Tuning a minibinder against a ribbon-helix-helix protein

Our target is a predicted DNA-binding protein from Pseudomonadota that contains a ribbon-helix-helix (RHH) domain.

Here is the target sequence: MKKRSVTLQGHSTSVSVEEPFWQELKRMAAAGNLSLSQLISGIDEARGTENLSSALRLAVLQDLKTRLETSALT

And here is the starting minibinder: SPEEEQERLGRLARAVARFIRENPNPSERELEEHLRRVRREVAGSPQLERGMARFLRAVIGFAGARLAPRVVRRLRALAQELARKAAQ

Backbone model:
């Protein structure tokens, strides 16, 4: 598992997620018209006491579930 | 401009995130006012509507257990509404 540095509102924050999740976060940001740092910053703001890496993985999981549901309807 | 829309979406996403962090069980009035603001801010832009719908669903994925069930239902319903409007 590789740690990655992202700048969130002027602060460098270390994020540790498996490469497949990182690639999905990038894809999610682009699809939602957000920069990767904007997406992560929003999740960081909303996560409360949840570990950031855990919140990011859960966000990816939910996005994949939504995409699967949307695909099944078409 | 696409850059301006991305900045607006980023600011709005953070505003939603802050509302959720600060108000896991808001009053009906507080919730409705916040959701009305979100609708107003994305209205007329399929790109903003699509982006906000995706962000709302992501937030439900990791924060939903901390939110009152009625709040989760309202956020999910808004995400569905915005996704449908973006597709029109």

Every structure and outcome that follows is a computational prediction, and none comes from an assay.

We begin with R18K, in the binder's first helix, and relative to the starting design, predicted binding is about unchanged. Lysine still rests against the target's E45 but loses arginine's salt bridge to it. That bridge seems dispensable, perhaps because the binder's R21 also pairs with E45. We keep arginine.

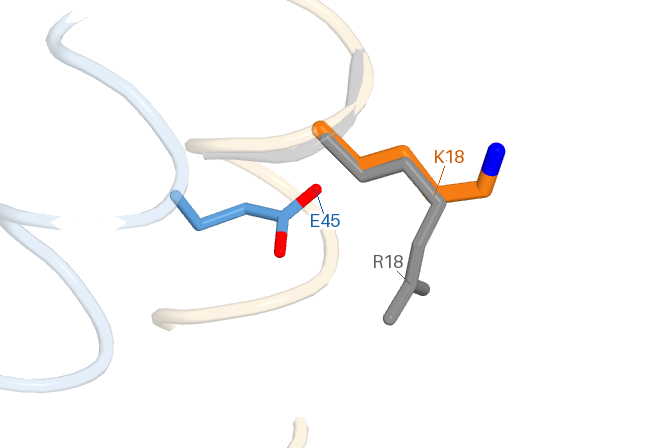
R18K beside target E45, with the old side chain in gray, the new one in orange and the target in blue. Only one of the repeated predictions is pictured each time, with dashes for its possible hydrogen bonds; the text follows the consensus of the predictions, so the two can differ.

If Q47P and R54P are introduced in the third helix, the predicted verdict is severe impairment. Binder Q47 only grazes target N33, but R54 lies against target A31 and forms a salt bridge with D63. With the prolines, the binder cannot be placed reliably. Losing that bridge and distorting the helix are both plausible causes.

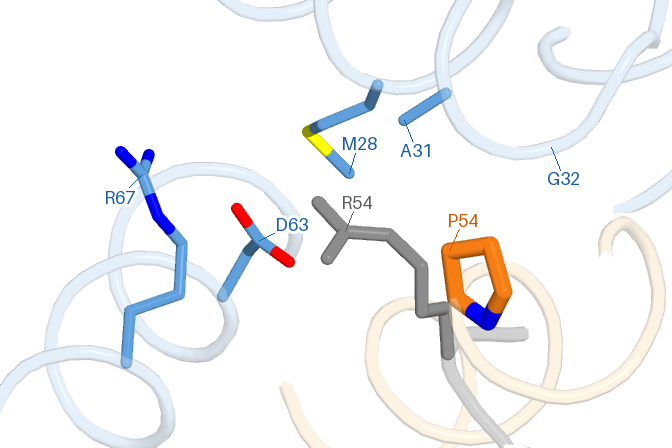
R54P with target M28, A31, G32, D63 and R67.

If the binder is given F62W, it will likely bind far worse. This third-helix phenylalanine sits in a largely nonpolar patch formed by target I43, A46, R47, A55 and L58. Tryptophan yields no convincing complex, which suggests that its larger ring does not fit.

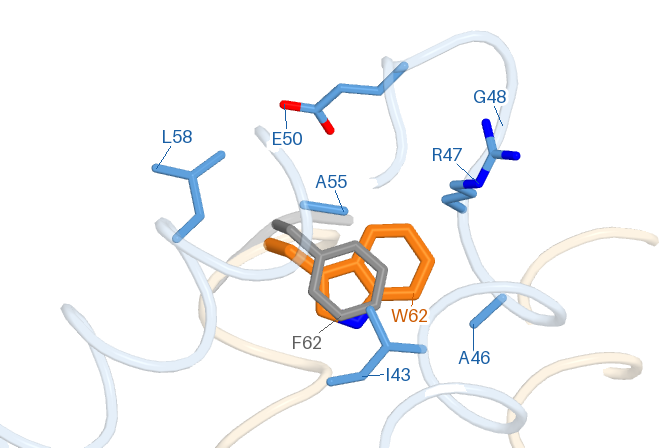
F62W among target I43, A46, R47, A55 and L58.

The effect of F62V on predicted binding is strongly positive. Valine keeps the contacts with target I43, A46, R47 and A55, and trades L58 for A59. A compact hydrophobic side chain probably lets the helix settle more comfortably on this patch. This design becomes the running best, and we carry V62 forward.

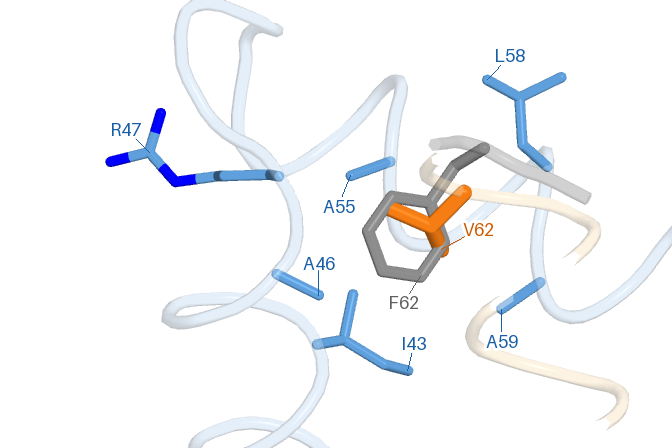
F62V among target I43, A46, R47, A55, L58 and A59.

Carrying R14K, the binder forms a modelled interaction that roughly matches that of the running best. From the first helix, arginine hydrogen-bonds to target Q9, touches S41 and forms a salt bridge with E45. Lysine instead hydrogen-bonds to S41 and leans on E45. One set of polar contacts apparently substitutes for another, and R14 stays.

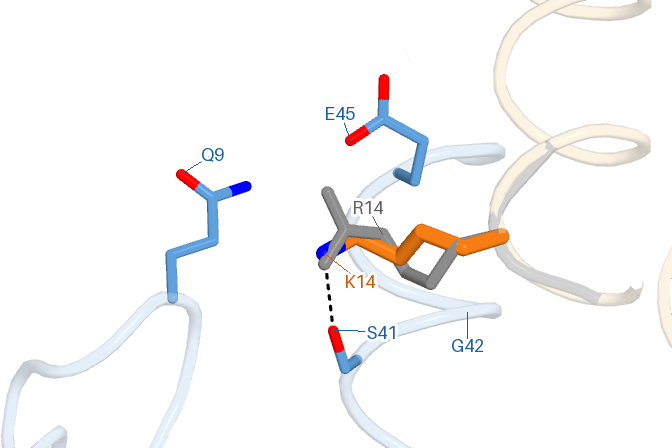
R14K with target Q9, S41, G42 and E45.

The thing to know about L9F with I60V is that the pair greatly weakens the predicted interaction. In the first helix, L9 meets target N33 and L34, whereas phenylalanine keeps only L34. In the third, shortening I60 removes a faint contact with target Q62. Elsewhere, binder Q6 loses target L34, and binder V62 loses target I43 and A46, although binder V59 picks up A46. The interface seems to shift, and we cannot say which mutation is responsible.

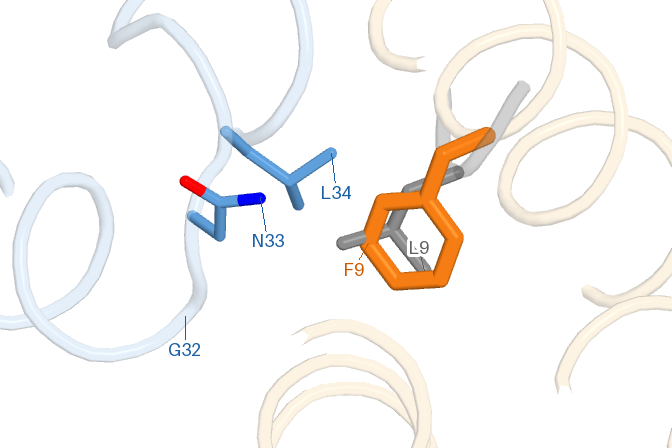
L9F beside target G32, N33 and L34.

Next comes V62I, and relative to the running best, predicted binding deteriorates. Isoleucine holds on to target I43, R47 and A59 but loses A46 and A55, while binder A17 comes away from target G42. Even one extra carbon appears to disturb how the binder sits, so valine remains.

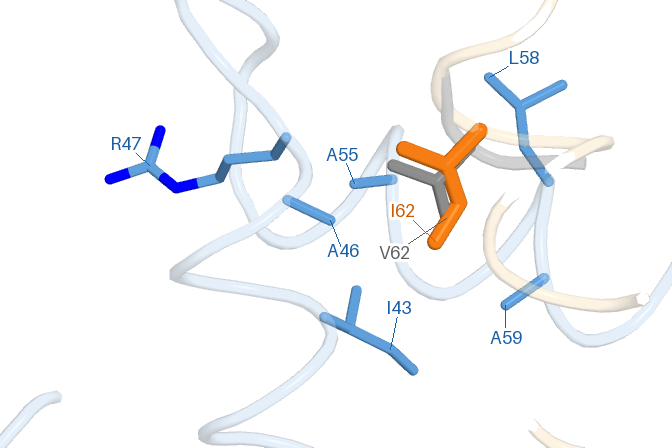
V62I among target I43, A46, R47, A55, L58 and A59.

If we introduce R54F and G61L, the computed verdict for binding is a large loss. Beforehand, binder R54 pairs with target D63, and G61, further along the third helix, just skims target L58 and Q62. Afterwards there is no trustworthy bound arrangement to inspect. Phenylalanine cannot form the salt bridge, and leucine adds bulk close to the target; either could matter.

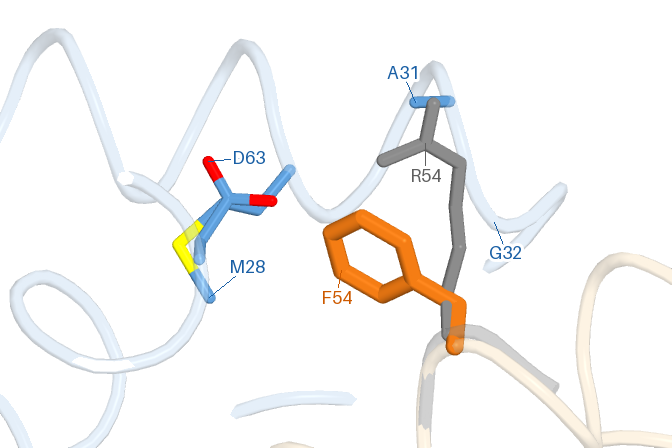
R54F with target M28, A31, G32 and D63.

Give the binder A58N, and it is expected to bind much as before. This third-helix alanine brushes target M28 and A59, and asparagine adds equally light contacts with L39 and D63. The position seems able to take a modest polar group without profiting from it, so we keep alanine.

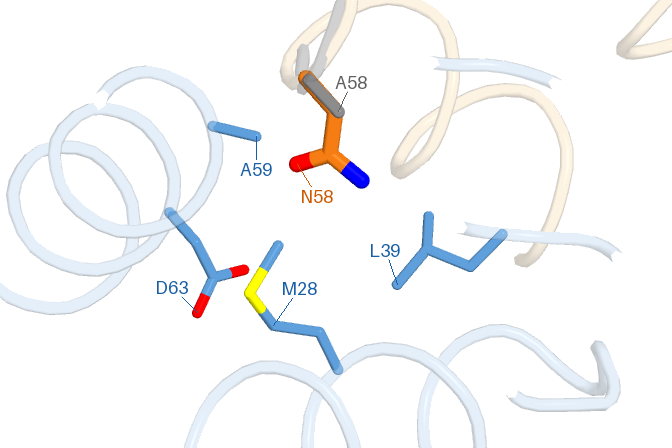
A58N with target M28, L39, A59 and D63.

The combined effect of E5T and E7T on predicted binding is neutral. Near the start of the first helix, position 5 loses its slight contact with target N33, position 7 still grazes target Q38, and binder Q6 gains a contact with target S35. Both glutamates look peripheral, and the running best stands.

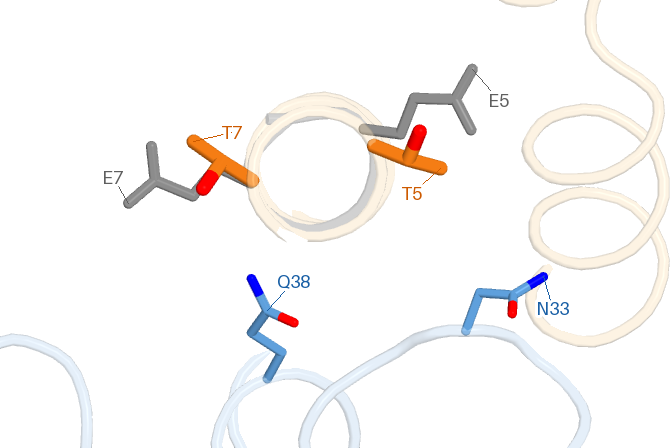
E5T and E7T near target N33 and Q38.

With R18K and G61L, the binder's predicted interaction is far weaker than that of the running best. K18 again gives up the salt bridge to target E45, while L61 now presses on target L58 and Q62. Binder R57, A58 and V59 also gain contacts, but V62 loses target I43 and A46. Since R18K alone is neutral in the starting design, suspicion falls on the leucine, which may lever V62 out of place. New contacts, then, need not mean a better fit.

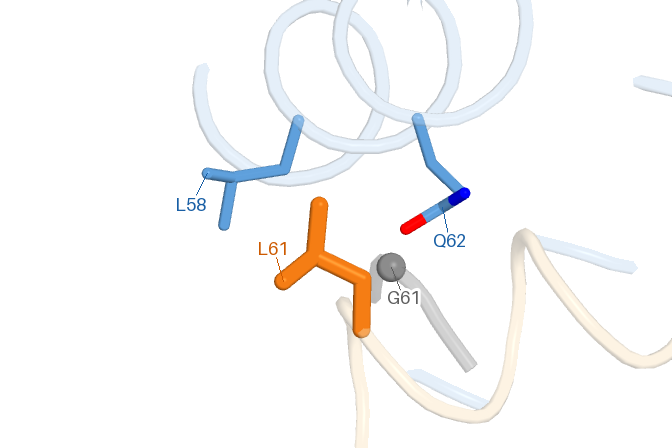
G61L beside target L58 and Q62.

What to know about R50L with R54E is that it sharply weakens the modelled interaction. Position 50, in the third helix, only skims target A31 with either side chain. Glutamate at 54 shifts from target A31 to M28 and G32 and finds a salt bridge with R67, but it also puts a negative charge near D63, arginine's former partner. In the first helix, Q6 gains a hydrogen bond to the backbone of target N33, while L9 loses its contact there. Charge repulsion is a reasonable explanation, though this step does not isolate it.

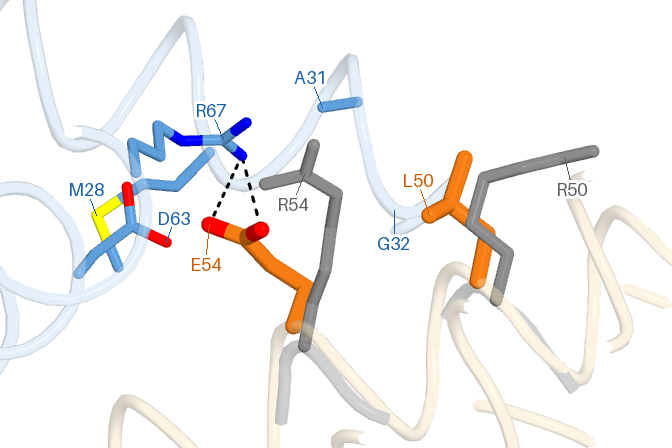
R50L and R54E with target M28, A31, G32, D63 and R67.

We turn to E5D, where predicted binding stays level with the running best. The shorter side chain keeps both the negative charge and the glancing contact with target N33, so little changes at the interface. We leave E5 in place.

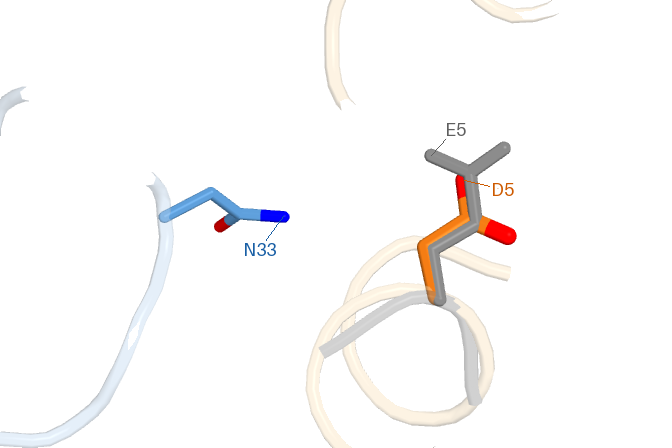
E5D near target N33.

If E5Y and R66L go in together, the predicted verdict is much poorer binding, with no dependable placement on the target. Binder E5 hardly reaches target N33, whereas R66, in the third helix, hydrogen-bonds to the backbone of target A46 and R47. A leucine side chain cannot make those bonds. That makes R66L the likelier cause, although a bulky tyrosine at 5 is not tested alone.

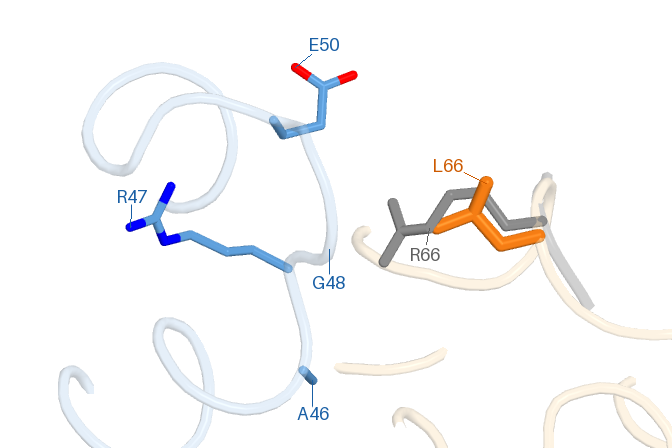
R66L with target A46, R47, G48 and E50.

If the binder receives R54S, it is predicted to bind worse. Serine loses both the contact with target A31 and the salt bridge to D63, leaving just a light touch on M28. Here position 54 changes by itself, so we have more direct evidence that arginine's reach and positive charge are useful.

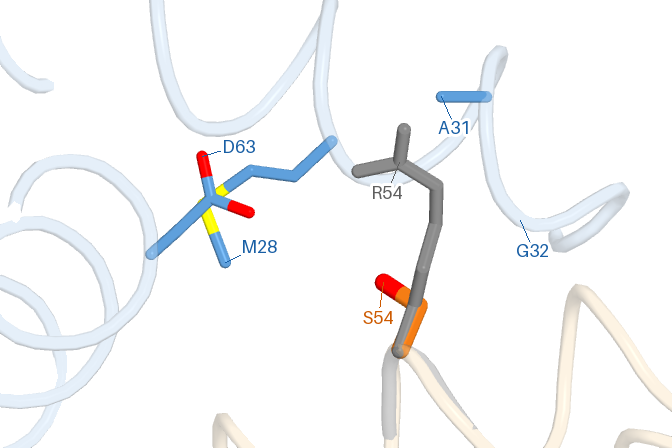
R54S with target M28, A31, G32 and D63.

The effect of A17G with R57Q on computed binding is positive. In the first helix, A17 rests on target G42, E45 and A46, which glycine only brushes. In the third, glutamine preserves arginine's contact with target T66. Meanwhile, binder R14 takes over from R18 in nestling against target E45. Removing a methyl group might ease a tight spot, but the contacts do not clearly explain the gain, and neither mutation can claim it alone. Both join the running best.

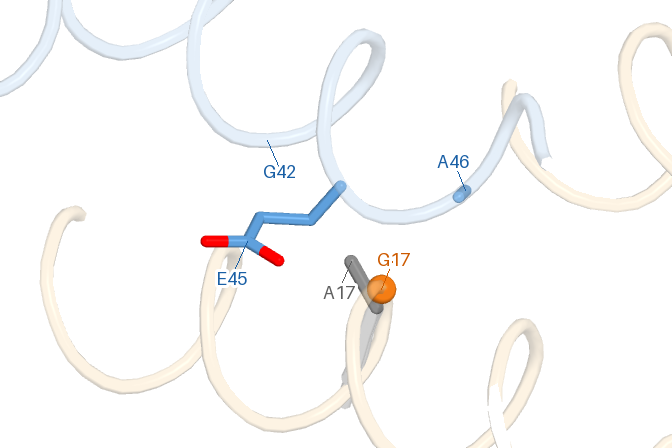
A17G beside target G42, E45 and A46.

Carrying Q47P, the binder has a predicted interaction about equal to that of the running best. Proline grazes target N33 just as glutamine does, and we keep glutamine. This tolerance suggests that R54P, deeper into the helix, accounts for the damage from the earlier pair of prolines.

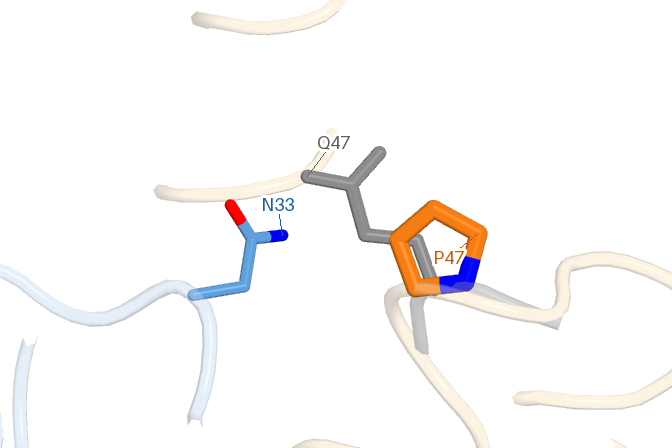
Q47P near target N33.

The thing to know about E7S is that it leaves the predicted interaction essentially alone. Serine, like glutamate and threonine here, makes only marginal contact with target Q38, so the charge appears unimportant. The mutation is not kept.

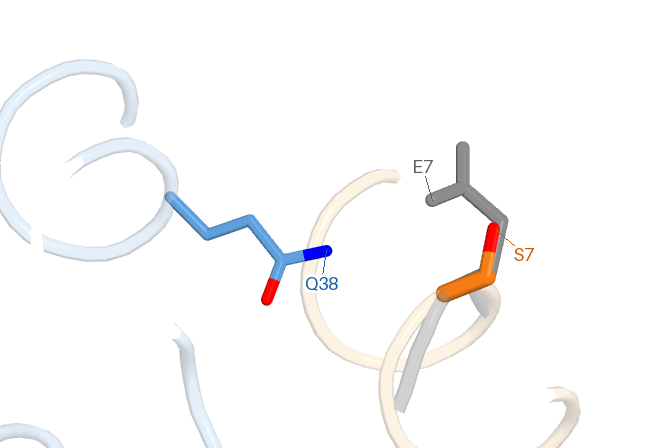
E7S near target Q38.

The best design overall carries A17G, R57Q and F62V, and is predicted to bind far better than the start, with a confidently modelled interface.

Here is its sequence: SPEEEQERLGRLARAVGRFIRENPNPSERELEEHLRRVRREVAGSPQLERGMARFLQAVIGVAGARLAPRVVRRLRALAQELARKAAQ

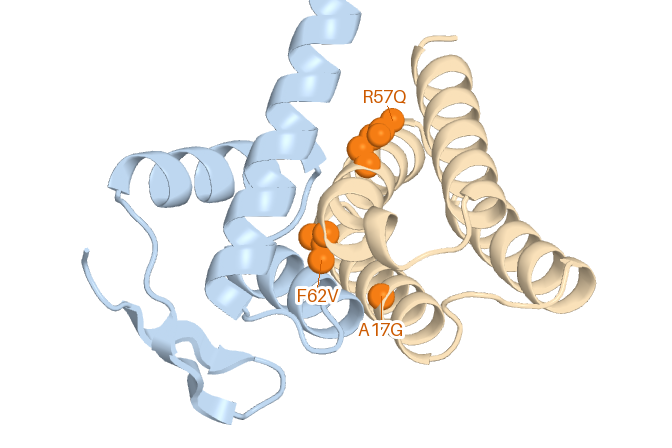
The whole final complex, with the target in pale blue, the binder in pale orange, and A17G, R57Q and F62V marked as orange spheres.

So what does this target want? Above all, the predictions favor a compact hydrophobic residue at binder position 62, facing target I43, R47, A55 and A59, with valine ahead of isoleucine and both aromatics tried. On the same helix, they favor arginine at 54 to pair with target D63, and probably arginine at 66 to reach the target's backbone and glycine at 61 to leave room. Glycine at 17 and glutamine at 57 are favored as a pair.

The best model also keeps binder Q6 and L9 against target L34, binder F55 on target G42, and binder R21 paired with target E45, though none of these is varied alone. Binder positions 14 and 18 each accept lysine or arginine, and 5, 7, 47 and 58 tolerate some changes without benefit. What the predictions advise against is extra bulk at 61 or 62, proline or a loss of positive charge at 54, and probably any change that gives up the hydrogen bonds at 66.